# Design review: an antibody Fv against the human BRD9 bromodomain

Target, the bromodomain of human bromodomain-containing protein 9: NESTPIQQLLEHFLRQLQRKDPHGFFAFPVTDAIAPGYSMIIKHPMDFGTMKDKIVANEYKSVTEFKADFKLMCDNAMTYNRPDTVYYKLAKKILHAGFKMMSKQ

Starting Fv: VH: QITLKESGPTLVKPTQTLTLTCSFSGFSLSTGDVLAGWIRQPPGKALEWLALILDENVKLHTTSLKTRLTISKDTSKNQVVLTMTNMDPVDTATYYCARSYLDDDDSLSGFNIWGQGTTVTVSS VL: ELVLTQPPSVSAAPGQKVTISCSGSSSKFGMSLVSWYQQLPGTAPKLLIYDNDKRLSGIPDRFSGSKSGTSATLGITGLQTGDEADYYCGTIDFGLRGGVFGGGTELTVL

Predicted complex (target, then binder):
């Protein structure tokens, strides 16, 4: 039950990333029920909740793998949504801010 | 200065449909960067969230009243509108509109601007 | 379905400190950001604390917030008679399928 140093670091990053999404738009997986046709357009979905589960399961072997999932989540939102939507704009904003935050480590 | 003002009937009869309007001043809803909501408070009771809207495709309604509530934005009038069907005396309350701000530089998880509220009485 | 539980009332003398708790019924609340509101008699609620622990501009630093797991706390030090109000915790979270408020806490300053 004791977490490893990489798990502790990634949990810290995740908490900071989630504070940039205060209304929980990226907190849990997107379903076709809430986003019509989503599974036909997005083949590799990702969200903060899934990232948390992967940290707990010790599935990330590096910070690079974690950063790749974070980017995937944001890229998916910018692929499915038009550029003038809130989801697209927020994804773009948190992607940039999140990588900046993690690079200051 | 950004302000919100609720308007609509103050007295409705049971079974009627209530339509409330939240008018925004000092901010344009056409920009689309605000999360607006409706909250009610029966006399002497707690706040109860009713509905939220970001845009026409991003809306939430409290589960217990979902079939009775409709929320929409009318950007041409700079208004957010709540419709509640089949009103009952237990729906007597002060109705507030409020917004949460999506700020580029900070996160914000609450309703930071509220209207003054409008009291709606449901009685025959 | 998330329920936020607050004590119905708290009281203390002027100059003292109080805390008001807010407990969430779902483990998913642990990932949410909490806000705190003051409602003076006859007025609309006013946001005090957002994002668990950040004061809105203009709110005195004697108001503070914290959150650990599924429990959040509003702290008020140096109580003044003007602090007499109802206090609500709340969250707006699309991951929790909407918004929710706690039941409110009536603060009496004696």
């Amino acid at each position: 039950n004791e977490s490893t140093p990489i798990q502790q670091l990634l949990e810290h990053f995740l908490r900071q990333l989630q504070r940039k999404d205060p209304h929980g738009f990226f907190a849990f997986p997107v379903t076709d029920a809430i986003a019509p046709g989503y599974s036909m357009i997005i083949k590799h979905p990702m969200d903060f909740g899934t990232m948390k589960d992967k940290i707990v399961a010790n599935e990330y072997k590096s910070v690079t793998e974690f950063k790749a999932d974070f980017k995937l989540m944001c890229d998916n939102a910018m692929t499915y949504n038009r550029p003038d939507t809130v989801y697209y704009k927020l994804a773009k904003k948190i992607l940039h801010a999140g990588f900046k935050m993690m690079s200051k480590q | 200065q950004i302000t919100l003002k609720e308007s609509g009937p103050t007295l409705v009869k049971p079974t009627q449909t209530l339509t409330l309007t939240c008018s925004f001043s000092g901010f344009s809803l056409s920009t689309g960067d605000v999360l607006a909501g409706w909250i009610r408070q029966p006399p002497g009771k707690a706040l109860e969230w009713l509905a939220l809207i970001l845009d026409e495709n991003v809306k939430l309604h409290t589960t217990s009243l979902k079939t009775r509530l409709t929320i929409s934005k009318d950007t041409s009038k700079n208004q957010v509108v709540l419709t509640m069907t089949n009103m009952d005396p237990v729906d007597t309350a002060t109705y507030y509109c409020a917004r949460s701000y999506l700020d580029d530089d900070d996160s914000l998880s609450g309703f930071n601007i509220w209207g003054q509220g409008t009291t709606v009485t449901v009685s025959s | 379905e998330l329920v936020l539980t607050q004590p119905p009332s708290v009281s203390a003398a002027p100059g003292q400190k109080v805390t008001i708790s807010c407990s969430g019924s779902s483990s998913k609340f642990g990932m949410s950001l909490v806000s705190w509101y003051q409602q003076l008699p006859g007025t609309a609620p006013k946001l005090l604390i957002y994002d668990n622990d950040k004061r809105l501009s203009g709110i005195p630093d004697r108001f503070s917030g914290s959150k650990s797991g599924t429990s959040a706390t509003l702290g008020i030090t140096g109580l003044q008679t003007g602090d007499e109000a109802d206090y609500y915790c709340g969250t707006i979270d699309f991951g929790l399928r909407g918004g929710v408020f706690g039941g409110g806490t009536e603060l009496t300053v004696l």

The site centers on a target loop carrying P22, H23, G24, F25 and F28, flanked by helical residues including Q18, R19, K52, V86, Y87 and K93. In the starting design, both CDR3 loops meet H23, light CDR1 lies against P22 and F28, light CDR2 faces R19, and heavy CDR2 covers F25, V86 and Y87.

Antibody residues are labeled heavy or light, and unlabeled residues belong to the target. Numbering is sequential along each chain. All structures and binding effects here are computed, and none has been tested experimentally.

## The light chain and the H23 loop

In a word, the prediction for light M31Q/G95F is worse. In the parent sequence, light M31 only grazes the target, while light G95 makes a backbone-to-backbone hydrogen bond with G24. The variant has no reliable pose, but phenylalanine may crowd a close approach that glycine permits.

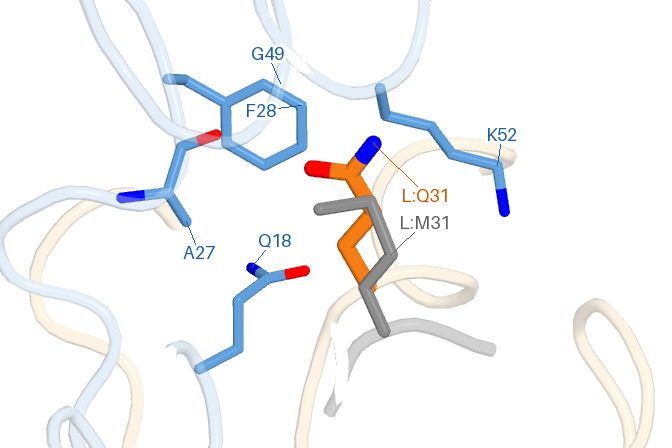
Light M31Q near Q18, F28 and K52, with the old side chain gray, the new one orange and target residues blue. Dashes in these pictures mark polar contacts in a single prediction; a bond that most other predictions lack is treated as absent in the text.

Looking at heavy L35A with light L33Y/I92V, the predicted binding verdict is unfavorable. Heavy L35 and light I92 originally pack against H23, and light L33 against P22. Shortening two side chains may loosen the fit around H23, though the new contacts are uncertain.

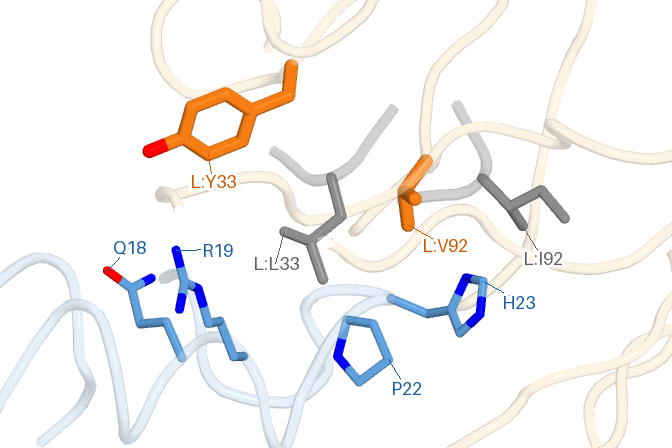
Light L33Y/I92V with Q18, R19, P22 and H23.

As a result of light K28Y/I92L, predicted affinity is probably lost. The replaced residues rest on target F28 and H23, respectively. Without a dependable pose, the contacts cannot explain the outcome.

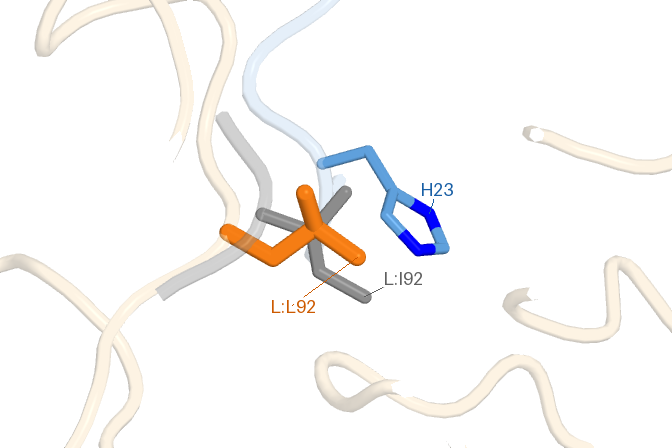
Light I92L beside H23.

## The CDR3 loops around P22, H23 and G24

All told, the design with heavy S107Y/L108T and light K28F is expected to bind more weakly. In the parent sequence, heavy S107 sits against P22, the heavy L108 backbone bonds to H23, and light K28 meets F28. Tyrosine may be too large beside P22, but no trustworthy pose confirms this.

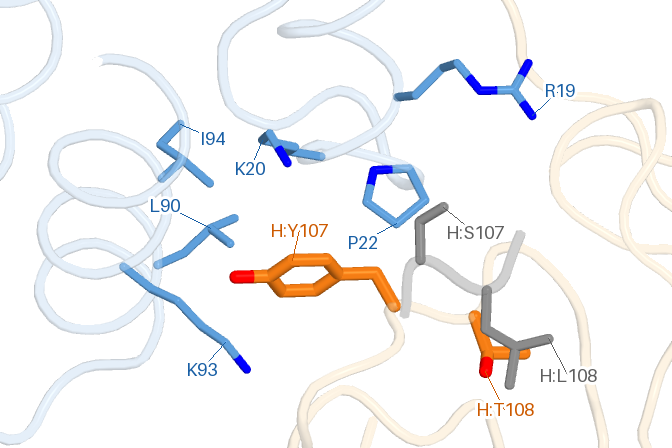
Heavy S107Y/L108T near R19, P22, L90 and K93.

Summed up in a word, heavy T31W/S109H with light G95L is predicted to be worse. Heavy T31 has no steady contact and heavy S109 only brushes P22 and H23, so light G95, bonded to G24, is the most engaged residue replaced. The pose is unresolved, again consistent with a need for glycine there.

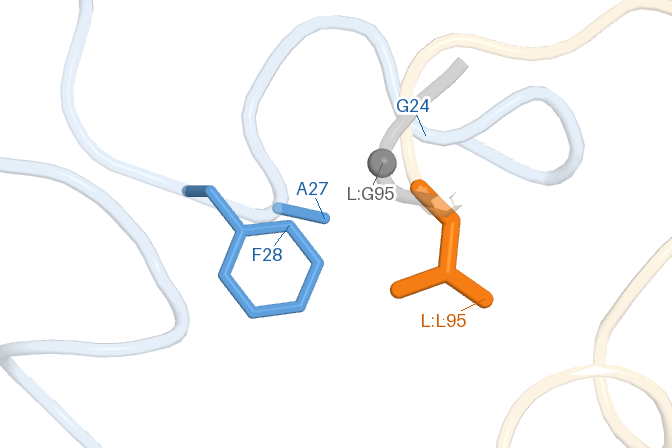
Light G95L with G24, A27 and F28.

For heavy S100T with light F94T/G95W, the computed verdict is unfavorable. All three original residues hydrogen-bond to H23 or G24, and light F94 also packs against F25. The design has no settled pose, plausibly because it disturbs this network in several places.

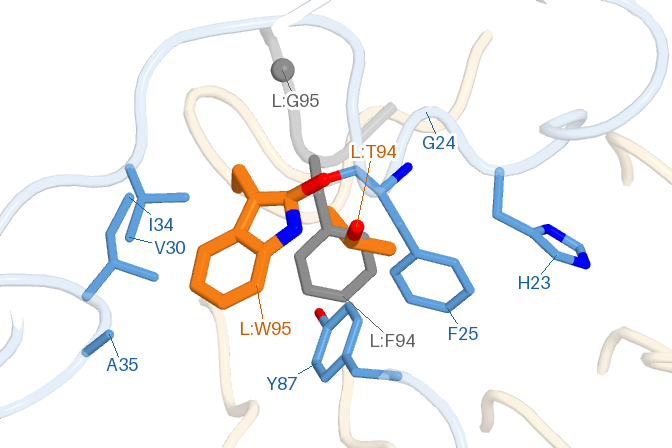
Light F94T/G95W near H23, G24, F25 and Y87, with the old binder laid onto the new pose.

With heavy L108M and light K28S/I92Y, modeled affinity is neither gained nor lost. Light Y92 keeps the packing on H23 and adds a hydrogen bond, while heavy positions 100 and 108 lose their bonds to it. Light S28 still meets F28, heavy CDR2 contacts shift, and heavy D106 gains a salt bridge to R19. Gains and losses appear to cancel, and the starting design remains the parent sequence.

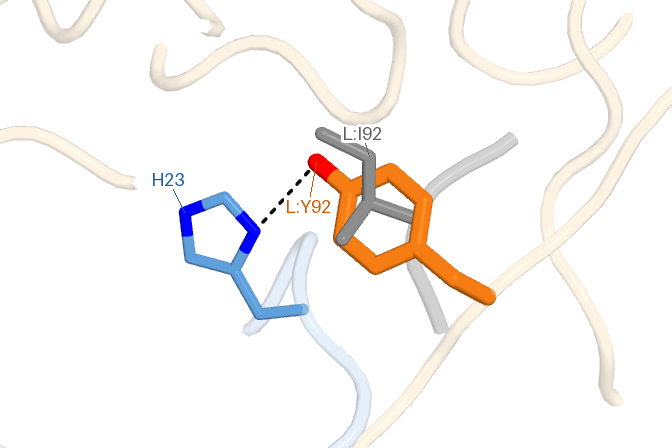
Light I92Y beside H23.

## Light CDR1 between R19 and F28

All told, the design with heavy D106E and light M31L/L33F is predicted to bind more strongly. Light L31 packs against F28 and K52, where methionine made only glancing contacts, and light F33 extends the P22 contact to Q18 and R19. Heavy position 106 has no steady contact before or after. Broader nonpolar coverage by light CDR1 is the likely reason, although no substitution is isolated. This becomes the parent sequence.

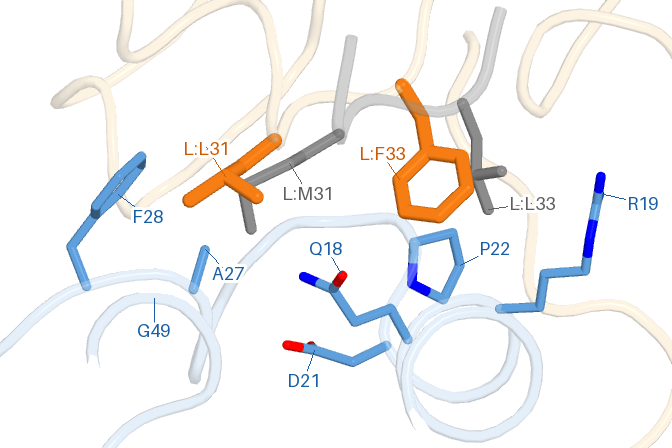
Light M31L/L33F with Q18, R19, P22 and F28.

## The CDR3 loops along H23, F25 and V86

In short, the prediction for heavy D103E with light I92W/F94R is far worse. Heavy D103 only skims K93, but light I92 rests on H23, and light F94 both covers F25 and bonds to the H23 backbone. Added bulk and charge probably suit this closely packed center poorly, though the new pose is unreliable.

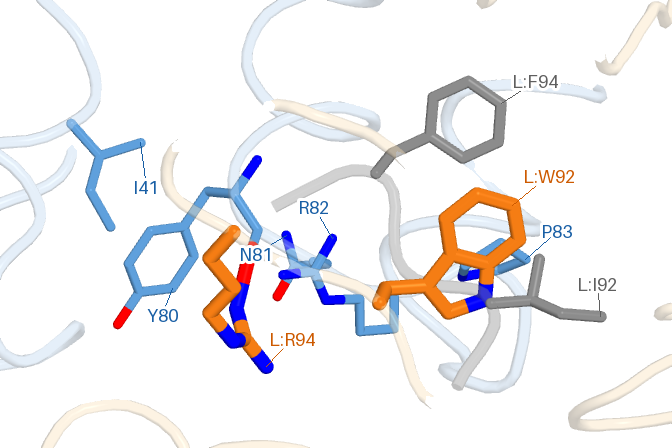
Light I92W/F94R near I41, Y80, N81 and R82, with the old binder laid onto the new pose.

Looking at heavy L108S/S109I with light F94L, the modeled verdict is strongly unfavorable. The replaced residues contact H23, P22 and F25, and no convincing pose emerges. Leucine may be unable to replace the aromatic ring against F25, or branched heavy I109 may crowd P22.

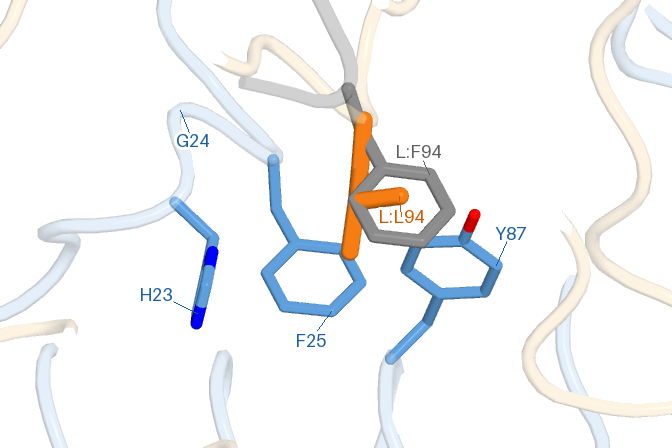
Light F94L with H23, G24, F25 and Y87.

As a result of heavy Y101D/L102I/L108R, a great deal of predicted affinity is gained. Heavy I102 packs against V86, whereas leucine lay on H23 and F25. Heavy D101 grazes H23 as tyrosine did, and heavy R108 loses the backbone bond to H23, only brushing the loop. Isoleucine's branching may suit V86, but these contacts do not explain so large a gain. All three substitutions carry forward.

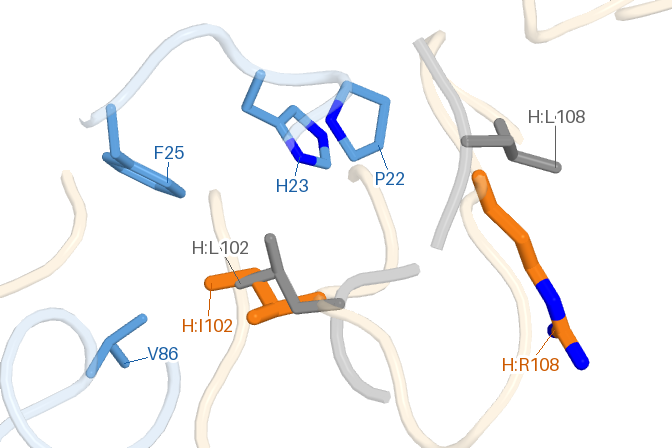
Heavy L102I/L108R with P22, H23, F25 and V86.

Overall, the design with heavy I102L and light L31V/I92L is expected to bind more weakly. The two new leucines keep the contacts with V86 and H23, but the shorter light V31 scarcely reaches F28. Target R19 also loses its salt bridge with light D53, along with its like-charge neighbor, light K54. Looser light-chain contact is a plausible cause.

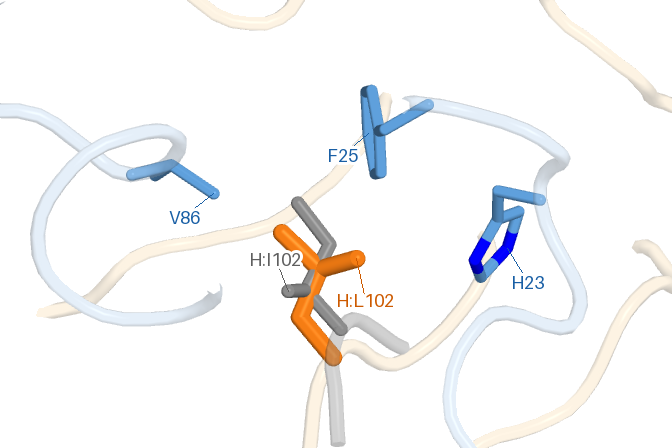
Heavy I102L with H23, F25 and V86.

## The flanks at R19, F28 and K93

The one-word prediction for heavy I102L/R108L with light L31R is worse. Light R31 keeps F28, reaches K52, bonds to the G49 backbone and forms a salt bridge with target D53. Heavy L108 regains its backbone bond to H23, and heavy L102 keeps V86. These added contacts do not explain the decline, though both designs that restore heavy L102 fall behind.

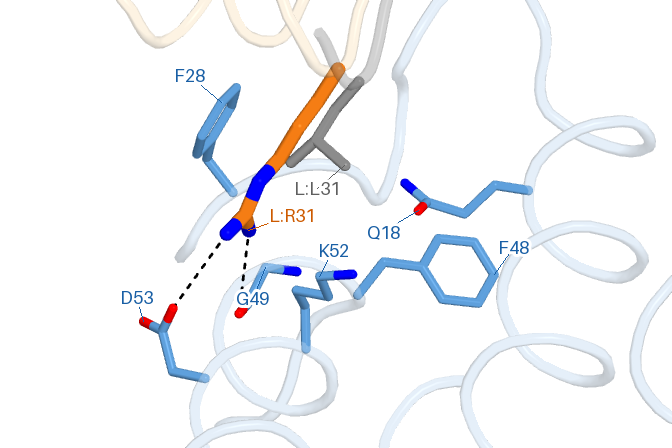
Light L31R with target F28, G49, K52 and D53.

For heavy V58N with light K28I/F33I, the predicted verdict is unfavorable. Polar heavy N58 hardly touches Y87, where valine packed, and light I33 keeps P22 but gives up Q18 and R19. Light I28 still meets F28, while light I92 loses H23. The lost packing seems to outweigh new contacts elsewhere with H23, F25 and K52.

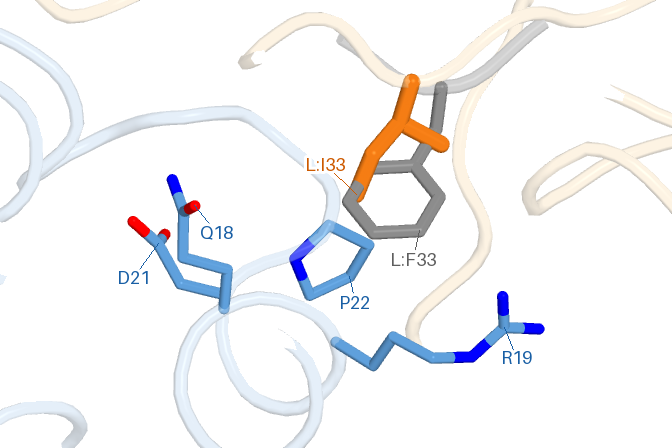
Light F33I with Q18, R19, D21 and P22.

As a result of heavy S109A with light F33Y/D93N, computed affinity is lost. Heavy A109 still rests on P22, and light N93 remains marginal. Light Y33 keeps the ring's packing and adds a hydrogen bond to the R19 backbone, but R19 parts from light D53 and light K54. The new bond may not repay the lost salt bridge.

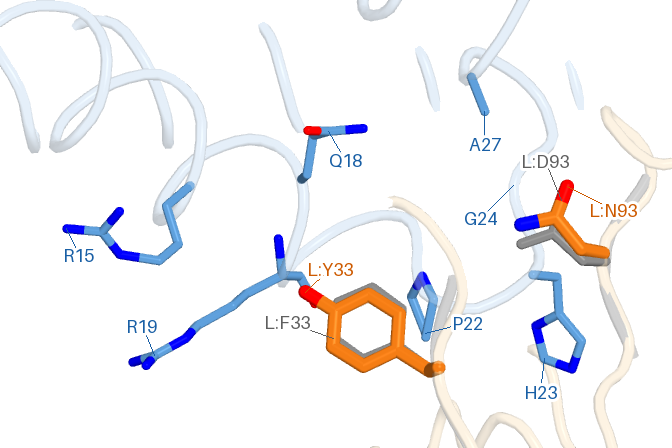
Light F33Y/D93N with Q18, R19, P22 and G24.

All told, the design with heavy R108N and light K28W/R97V is predicted to bind more weakly. Heavy N108 gains a backbone bond to H23 and light W28 keeps F28, but light V97 loses arginine's contact with I34. That loss, or the removal of three positive charges, could be responsible.

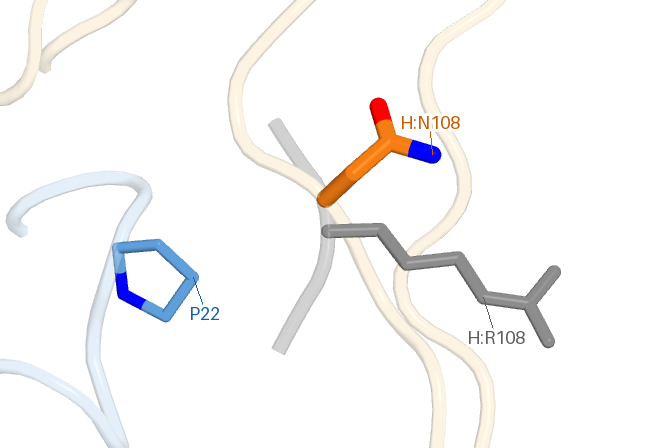
Heavy R108N beside P22.

In a word, heavy D104W with light K28M is modeled as worse. Heavy W104 retains the backbone bond to K93 and spreads over V86, K89, L90 and K93, while light M28 keeps F28. Extra packing would normally help, so an acidic side chain may simply suit this lysine-bearing helix better.

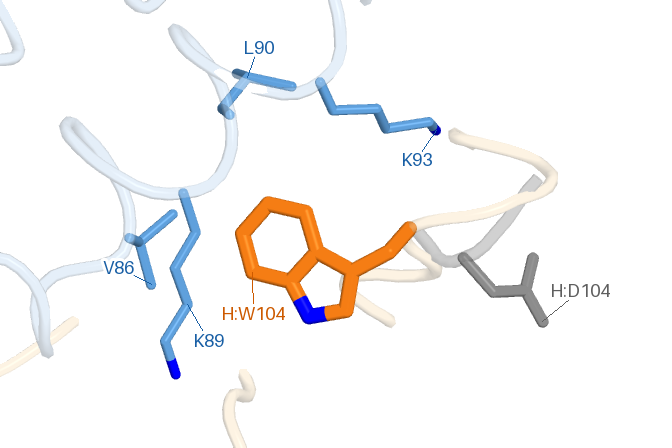
Heavy D104W with V86, K89, L90 and K93.

## Light CDR3 and CDR1 around F28

Looking at light D93N/G98I, the predicted binding verdict is favorable. Light N93 settles against G24, which aspartate only brushed, while light position 98 still has no steady contact. Light L96 gains F28, although light K28 and light L31 lose it and light I92 loses H23. The contacts alone do not explain the gain. Since light D93N also appears in a losing design, its context may matter, perhaps through the shape of the loop. Both substitutions join the parent sequence.

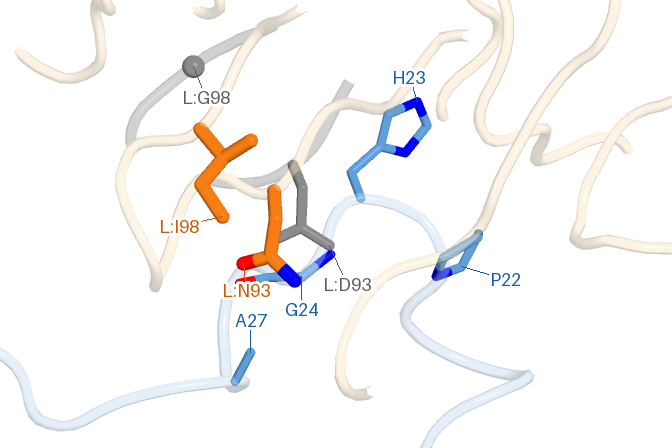
Light D93N/G98I with P22, H23, G24 and A27.

As a result of heavy F111Y with light S32L, predicted affinity is gained. Light L32 packs against F28, where serine had no steady contact. Light K28 and light L31 return to F28, and light I92 to H23. A fuller hydrophobic enclosure of the F28 ring is a reasonable explanation, though heavy Y111, which like phenylalanine makes no steady contact, could help indirectly. Both substitutions are kept.

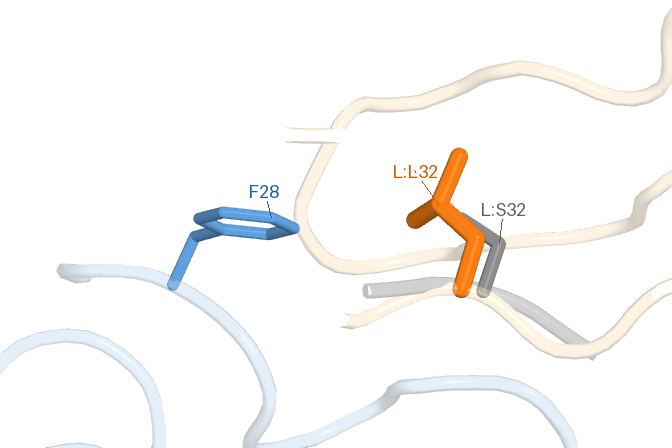
Light S32L beside F28.

## The whole interface

The best design combines heavy Y101D/L102I/D106E/L108R/F111Y with light M31L/S32L/L33F/D93N/G98I. It is predicted to bind far better than the start, and its interface is modeled with confidence.

Its sequence: VH: QITLKESGPTLVKPTQTLTLTCSFSGFSLSTGDVLAGWIRQPPGKALEWLALILDENVKLHTTSLKTRLTISKDTSKNQVVLTMTNMDPVDTATYYCARSDIDDDESRSGYNIWGQGTTVTVSS VL: ELVLTQPPSVSAAPGQKVTISCSGSSSKFGLLFVSWYQQLPGTAPKLLIYDNDKRLSGIPDRFSGSKSGTSATLGITGLQTGDEADYYCGTINFGLRIGVFGGGTELTVL

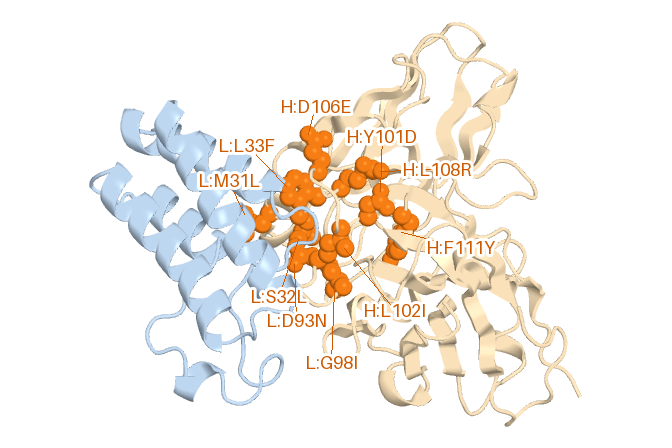
The final complex, with the target pale blue, the binder pale orange and side chains that differ from the start as orange spheres.

At the center, the predictions favor a close fit around H23 and G24. Heavy L35 and light I92 supply aliphatic packing, heavy S100 supplies a small hydrogen-bonding side chain, and heavy R108, light F94 and light G95 bond through their backbones. Every design replacing the ring at light 94 or the glycine at light 95 fares worse, although each carries other substitutions too.

Around that center, they favor well-fitted nonpolar side chains: phenylalanine at light 33 across Q18, R19 and P22, leucines at light 31, 32 and 96 around F28, and heavy L54, V58 and I102 over the F25, V86 and Y87 patch. Small residues at heavy 107 and 109 sit against P22, and the long light R97 reaches I34. Acidic residues face the basic flanks, with light D53 at R19, heavy D33 at K89 and heavy D104 near K93.

The predictions argue against bulk at light 95, smaller or charged replacements at light 94, shorter side chains at light 31 and 33, and exchanging heavy D104 for a large aromatic. They also caution against choosing a substitution just because it adds a hydrogen bond or a contact, since several designs do so and still lose predicted affinity.